# Mutations at the interface between a minibinder and a LuxR-related regulator

The target was a LuxR C-terminal-related transcriptional regulator from Gemmatimonas sp.

Target sequence: MPYVFHDTSAMSRVTGNFMNPRDELSEILHRFRGLLRRSSSRRAIVHLLLEGCTRKQIALRLSRSQHTIDAHLKIIYREVGIGDRARLMLLATKLRDSGEL

Starting minibinder sequence: SPERKAESTARALKKMNSEDQKKAINFLAKILRNEGISPEKGAELFGLLLEKLKDKASPESYNALKKTQQFFLAAARRQQ

Co-folded model of the target and the binder:
């Protein structure tokens, strides 16, 4: 199963909460949409991530300190519930393709 | 359209390093299953990605794309 990652030990993940993978992804997308809807700064950061910009390049392009960009990204990762740039970029691609970014 | 989706996805993958490409390819399969993609359409999409990323993805990432395509092709055969 090429897409089954993070969870070869599913038993450790079901401690008192039955959430199937479809519901989990839907909640991730719901939180991402809400976070982007509320902040034009975060939308701008995500657009630049999709262009392949580094944190330093994003800071330069938006005329912000890298510390400020890092703080926004930390909030995005935490609130959306994902752990890396690659997953964020794919979710963002999906939202852009559906007109939601 | 499958071609437009493949092009959009390929553009995103090309912006990633090898480690990130592998993670993204695995996560993409999870996204597609969550959307209820048919095995036939999954195989088609990954076939297009293999075309668009030929000579542009690391050998490891390309192999991940091939393995994922084979997964969907095998699933399509089981529905017969």
């Amino acid at each position: 199963m090429p897409y089954v990652f993070h969870d070869t030990s599913a038993m450790s993940r079901v401690t008192g909460n039955f959430m199937n993978p479809r519901d989990e992804l839907s909640e991730i997308l719901h939180r991402f949409r809400g976070l982007l809807r509320r902040s034009s700064s975060r939308r701008a950061i995500v657009h630049l991530l999709l262009e392949g910009c580094t944190r330093k390049q994003i800071a330069l392009r938006l005329s912000r300190s890298q510390h400020t960009i890092d703080a926004h990204l930390k909030i995005i990762y935490r609130e959306v519930g994902i752990g890396d740039r690659a997953r964020l970029m794919l979710l963002a691609t999906k939202l852009r393709d559906s007109g939601e970014l | 359209s499958p071609e437009r989706k493949a092009e959009s996805t390929a553009r995103a993958l090309k912006k990633m390093n090898s480690e990130d490409q592998k993670k993204a390819i695995n996560f993409l399969a999870k996204i597609l299953r969550n959307e209820g993609i048919s095995p036939e359409k999954g195989a088609e999409l990954f076939g297009l990605l293999l075309e668009k990323l030929k000579d542009k993805a690391s050998p490891e990432s390309y192999n991940a794309l091939k393995k994922t395509q084979q997964f969907f092709l095998a699933a399509a055969r089981r529905q017969q």

All structures and binding effects described here were computed, and would have to be confirmed by experiment.

## Helices 1 and 2 along the target's C-terminal helix

The starting design served as the first template. A mutant with leucine in place of Ala24, in the binder's helix 2, came out far behind it in the prediction. The alanine had rested against target Leu90, whereas the mutant could not be placed reliably on the target. Although leucine is hydrophobic, the gap probably had room for little more than a methyl group.

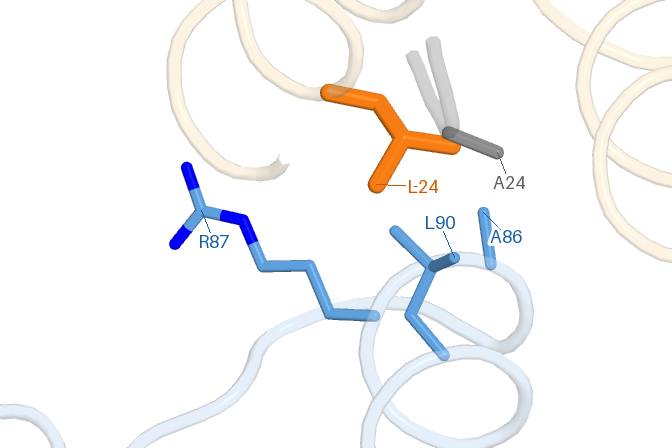
Leucine in place of Ala24 near target Ala86, Arg87 and Leu90, with the old side chain gray, the new one orange and target residues blue. Only one of the repeated predictions is pictured each time, with dashes for its possible hydrogen bonds; the text follows the consensus of the predictions, so the two can differ.

Arginine in place of Ser8, in helix 1, was expected to hurt binding severely. The serine had formed hydrogen bonds with target Arg96 and Asp97, and without it no dependable binding mode emerged. A long, positive side chain may have crowded this site or been repelled by Arg96.

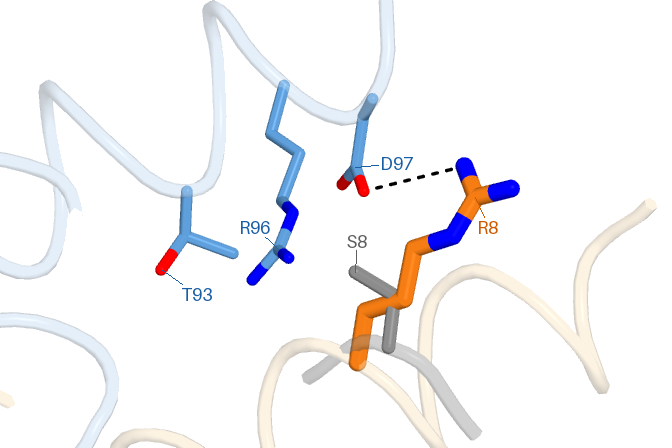
Arginine in place of Ser8, with target Thr93, Arg96 and Asp97.

With aspartate in place of Phe27, in the middle of helix 2, the design fell far behind in the prediction. The ring had lain against target Arg87, Leu90 and Leu91, and the mutant's position was uncertain. A short carboxylate presumably could not cover the leucines, and would be costly to strip of water.

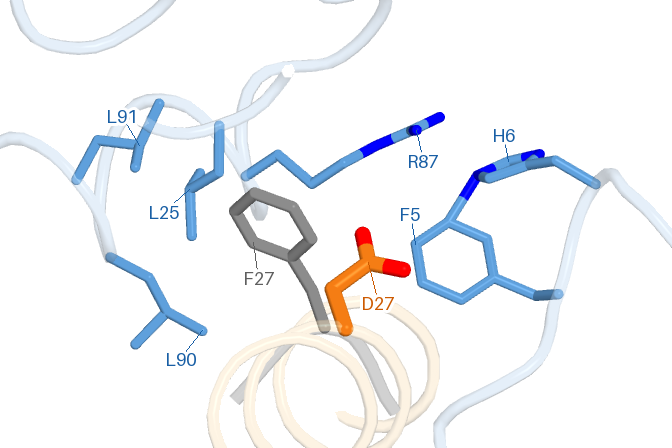
Aspartate in place of Phe27, overlaid on the earlier pose, with target Arg87, Leu90 and Leu91.

Serine in place of Lys15, in helix 1, combined with leucine in place of Phe27, was expected to hurt greatly. The lysine had stretched along target Glu51 and Gly52, hydrogen bonding to the Glu51 backbone. No reliable complex was obtained. Serine lacks that reach and leucine lacks the ring's broad face, so either loss could have been responsible.

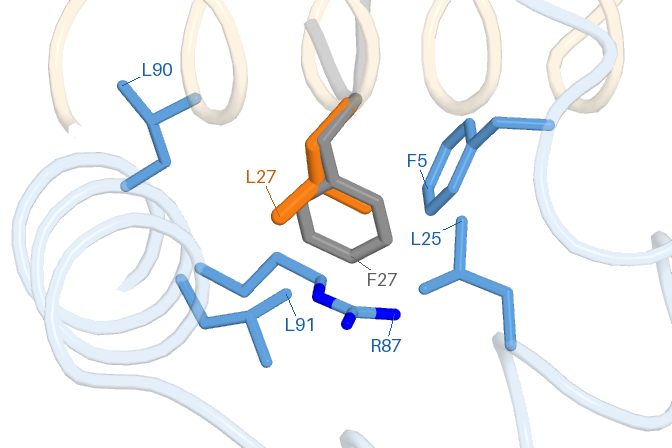
Leucine in place of Phe27, overlaid on the earlier pose, with target Arg87, Leu90 and Leu91.

## The flanks of the interface

A mutant with glutamate in place of Lys23 and histidine in place of Glu35, both in helix 2, came out behind in the prediction. Lys23 had only grazed target Asp84 and Ala86; the glutamate formed a salt bridge with target Arg87 but sat near the negative Asp84. His35 gave up the salt bridge to target Lys94 and merely brushed target Arg22. The binder also shifted, drawing its Phe27 away from target Leu90. The new ion pair apparently did not compensate.

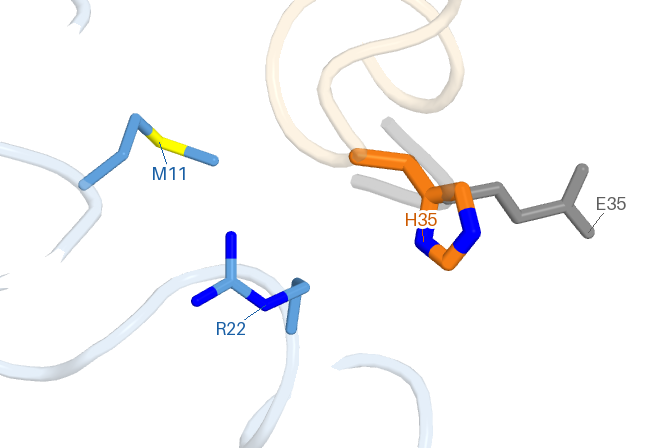
Histidine in place of Glu35, with the old binder overlaid on the new pose and target Met11 and Arg22 shown.

Glutamate in place of Lys15, together with glutamine in place of Ile31 in helix 2, was expected to hurt substantially. Glu15 still touched target Gly52 but lost the contact and hydrogen bond with target Glu51. Gln31 remained against target Leu25, which binder Glu35 now also reached. Both the charge reversal near an acidic residue and the polar amide beside a leucine were plausible causes.

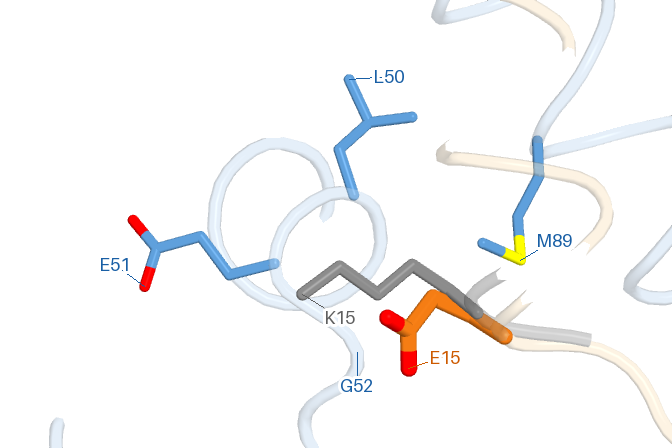
Glutamate in place of Lys15, with target Leu50, Glu51, Gly52 and Met89.

Lysine in place of Arg33, in helix 2, left the design behind the template in the prediction. Arginine had lain against target Tyr3, while lysine found no lasting partner. Since the charge was preserved, the difference may have come from the flat guanidinium group, which suits an aromatic ring.

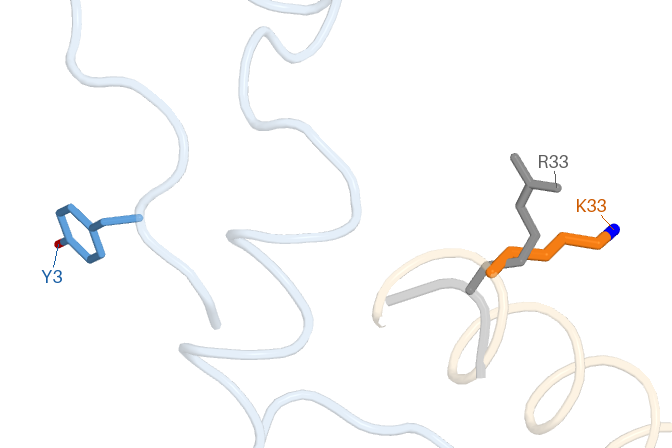
Lysine in place of Arg33, with target Tyr3.

## The surface formed by target Leu25, Leu90 and Leu91

A mutant with lysine in place of Arg4, in helix 1, and tyrosine in place of Phe27 came out ahead in the prediction and became the template. Neither residue at position 4 engaged the target consistently, and tyrosine met the same target residues as phenylalanine: Arg87, Leu90 and Leu91. The ring was thus retained, but the contacts did not explain the gain or show which mutation produced it.

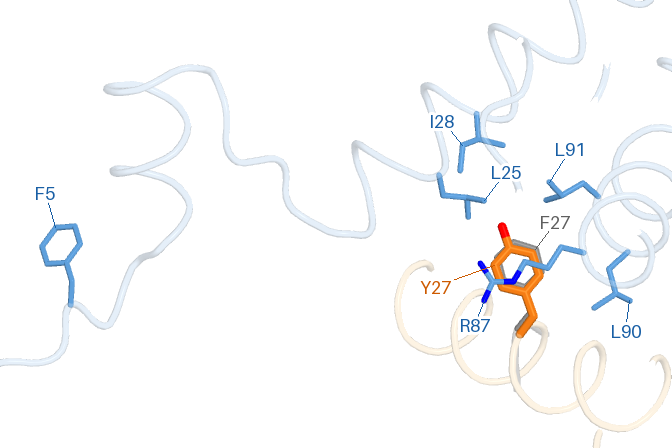
Tyrosine in place of Phe27, with target Leu25, Arg87, Leu90 and Leu91.

Arginine in place of Ala12, in helix 1, paired with arginine in place of Tyr27, was expected to hurt severely. Ala12 had sat at the fringe of target Met89 and Thr93, and the mutant had no trustworthy placement. Arginine may have been too large at position 12, or unwelcome at position 27 beside target Arg87 and the leucines.

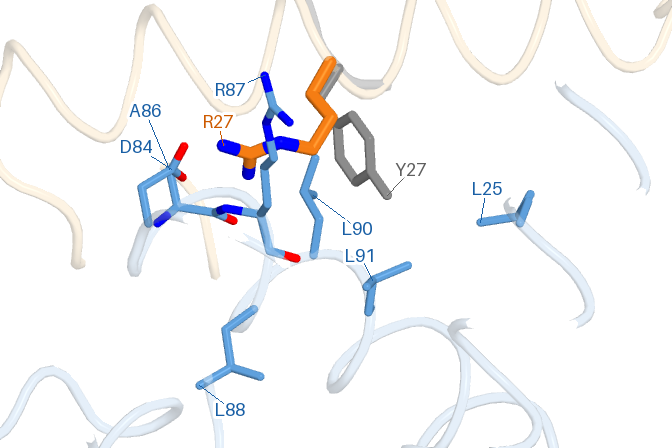
Arginine in place of Tyr27, overlaid on the earlier pose, with target Arg87, Leu90 and Leu91.

Tryptophan in place of Ile31 came out behind in the prediction. It extended the contact with target Leu25 to Leu90 and Leu91, but binder Tyr27 lost its hold on Leu91. The indole seemed to compete with its neighbor for the same surface, so touching more of the target brought no benefit.

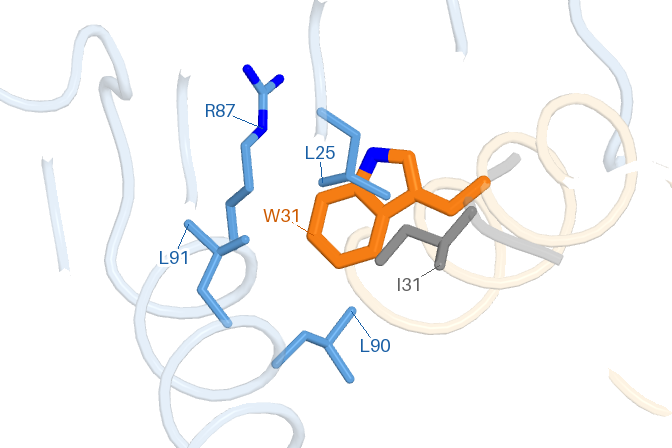
Tryptophan in place of Ile31, with target Leu25, Leu90 and Leu91.

With arginine in place of Lys15 and isoleucine in place of Leu28, in helix 2, the design came out far behind in the prediction. Arg15 preserved the contacts with target Glu51 and Gly52 and added a hydrogen bond to the backbone of target Leu50. Ile28 pressed against target Leu90, which leucine had only skimmed. These apparent gains offered no explanation for the decline.

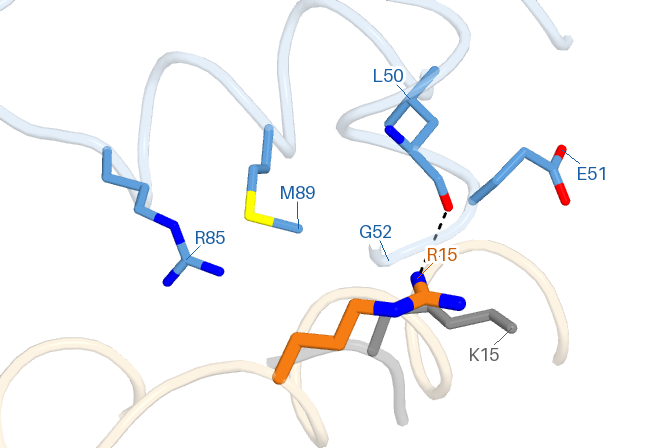
Arginine in place of Lys15, with target Leu50, Glu51 and Gly52.

Valine in place of Ile31 came out about level in the prediction, and the template was kept. Both branched side chains met target Leu25, suggesting that isoleucine's extra carbon contributed little.

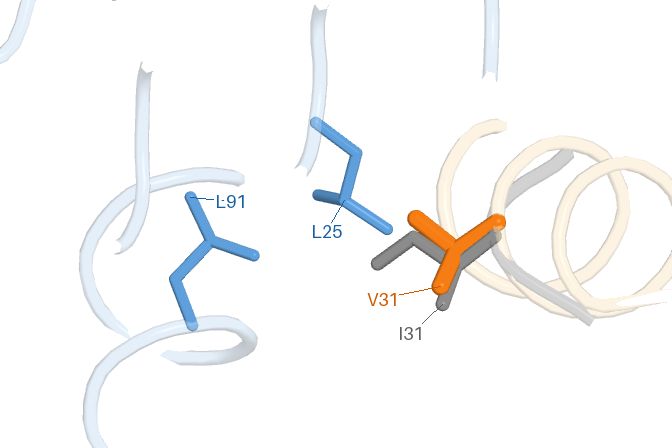
Valine in place of Ile31, with target Leu25 and Leu91.

## The end of helix 2 and the opposite edge of the interface

Alanine in place of Asn34, late in helix 2, was expected to help, and this mutant became the template. In the previous template, Asn34 had touched target Pro21 and made a backbone hydrogen bond to target Arg22. Alanine kept only the Pro21 contact, and binder Lys30 now lay near the similarly charged target Arg87. The contacts alone did not account for the improvement. Alanine's stronger preference for helices, or the fit of a small nonpolar group against proline, may have contributed.

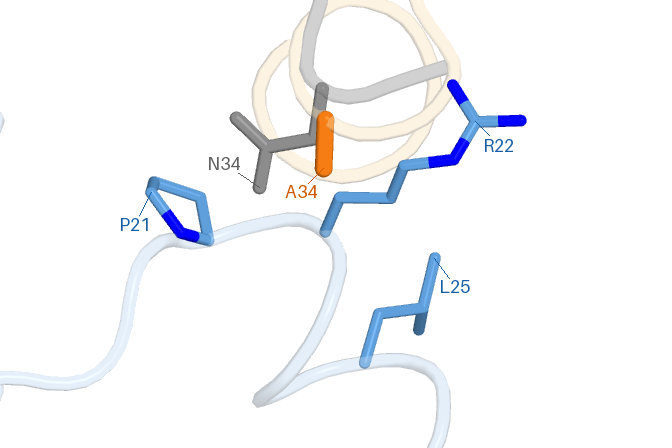
Alanine in place of Asn34, with target Pro21, Arg22 and Leu25.

Phenylalanine in place of Tyr27, with valine in place of Leu45 in helix 3, made little difference in the prediction and was not carried forward. Phe27 retained target Arg87, Leu90 and Leu91 and also reached target Val4 and Phe5. Position 45 had no persistent target contact in either form, while binder Lys5 came near the positive target Lys94. The tyrosine hydroxyl appeared dispensable, at least in this combination.

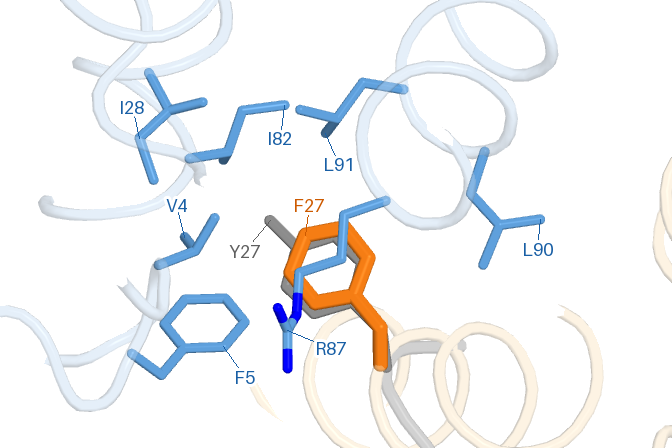
Phenylalanine in place of Tyr27, with target Val4, Phe5, Arg87, Leu90 and Leu91.

Aspartate in place of Ser8 and isoleucine in place of Lys15 together put the design far behind in the prediction. Position 8 exchanged its hydrogen bond to target Asp97 for a close approach between negative charges. Ile15 kept target Gly52 and reached Met89, but lost Glu51. Binder Arg11 also neared target Arg96, while binder Lys30 left target Arg87. Repulsion at position 8 and the loss of the lysine could each have hurt.

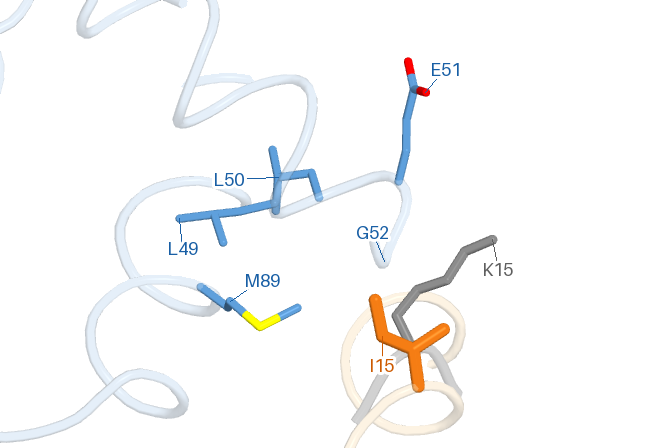
Isoleucine in place of Lys15, with target Glu51, Gly52 and Met89.

A mutant with arginine in place of Ala12 and isoleucine in place of Glu35 was expected to hurt binding greatly. The glutamate had touched target Leu25, with a backbone hydrogen bond to target Arg22 and a salt bridge to target Lys94. The mutant's binding mode was unresolved. Isoleucine could not supply that ion pair, and arginine may again have crowded the space by target Met89 and Thr93.

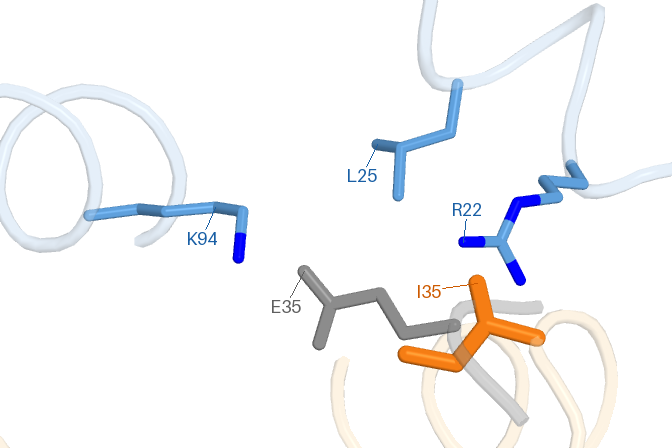
Isoleucine in place of Glu35, overlaid on the earlier pose, with target Arg22, Leu25 and Lys94.

## Around target Leu90 and Arg87

Tryptophan in place of Thr9, in helix 1, was expected neither to help nor to hurt appreciably, and was not retained. Threonine had scarcely reached target Leu90, whereas the indole covered Leu90, Thr93 and Lys94. Binder Ser8 gained a hydrogen bond to target Arg96 and binder Met16 met Leu90, but binder Arg11 approached the positive Arg96. The site evidently had room for bulk without rewarding it.

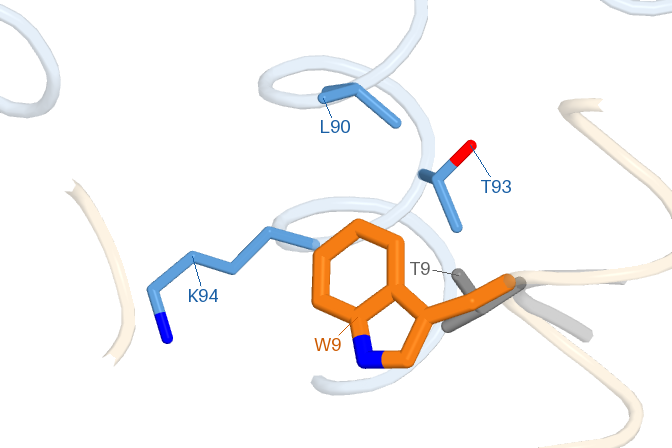
Tryptophan in place of Thr9, with target Leu90, Thr93 and Lys94.

Valine in place of Ile31, now on the Ala34 template, again came out roughly even in the prediction, so isoleucine stayed. Contact with target Leu25 persisted. Binder Ala12 settled against target Thr93, and binder Leu28 took over from Ala24 against target Leu90, small adjustments that seemed to balance.

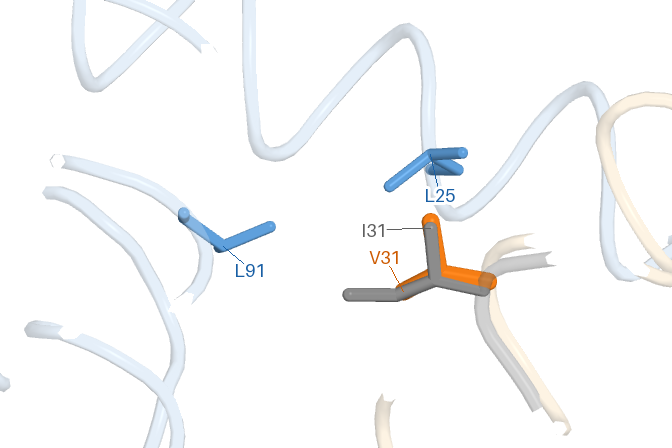
Valine in place of Ile31, with target Leu25 and Leu91.

Arginine in place of Lys30, in helix 2, left the prediction essentially unchanged and was not adopted. Either side chain put a positive charge near target Arg87, so the exchange presumably relieved no repulsion. Binder Arg11 also drew near target Arg96.

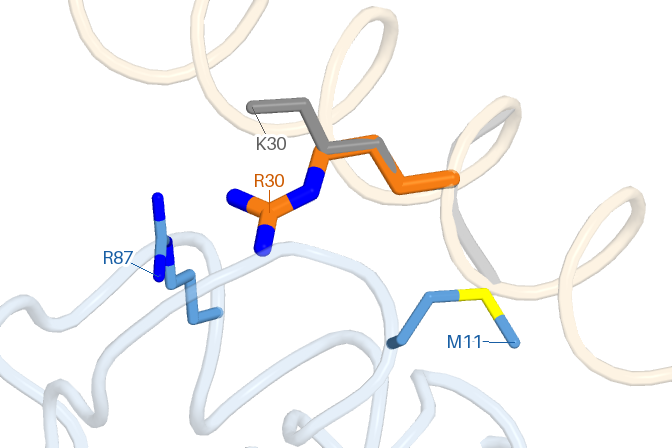
Arginine in place of Lys30, with target Met11 and Arg87.

## The preferences of the binding surface

The best design carried lysine in place of Arg4, tyrosine in place of Phe27 and alanine in place of Asn34. It came out far ahead of the starting design in the prediction, with a confidently modelled interface.

Final minibinder sequence: SPEKKAESTARALKKMNSEDQKKAINYLAKILRAEGISPEKGAELFGLLLEKLKDKASPESYNALKKTQQFFLAAARRQQ

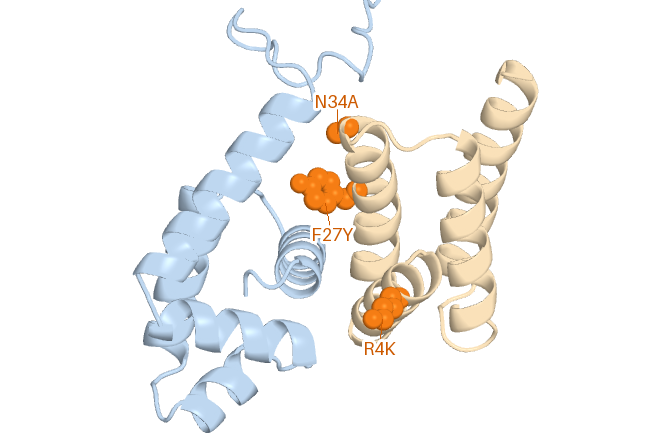
The final complex, with the target pale blue, the binder pale orange and the side chains that differ from the start as orange spheres.

At the center of the interface, the predictions favored an aromatic ring at binder position 27, either tyrosine or phenylalanine, against target Arg87, Leu90 and Leu91. They favored alanine at 24 beside target Leu90, isoleucine or valine at 31 against target Leu25, and alanine at 34 against target Pro21. Binder Met16, lying on target Ala86 and Met89, and binder Asp20, paired with target Arg85, also contributed contacts but were never varied.

At the edges, the predictions favored serine at binder position 8, hydrogen bonded to target Asp97, and arginine over lysine at 33, although the contact with target Tyr3 was not evident in the final model. They also supported keeping binder Lys15 along target Glu51 and Gly52, Glu35 paired with target Lys94, and the small Ala12. That evidence was less direct, because these three were only changed alongside other mutations.

The predictions argued against added bulk at binder positions 24 and 31, and against charged side chains at 8 and 27. Overall, they favored an aromatic anchor surrounded by compact nonpolar residues, with polar partners kept at the rim.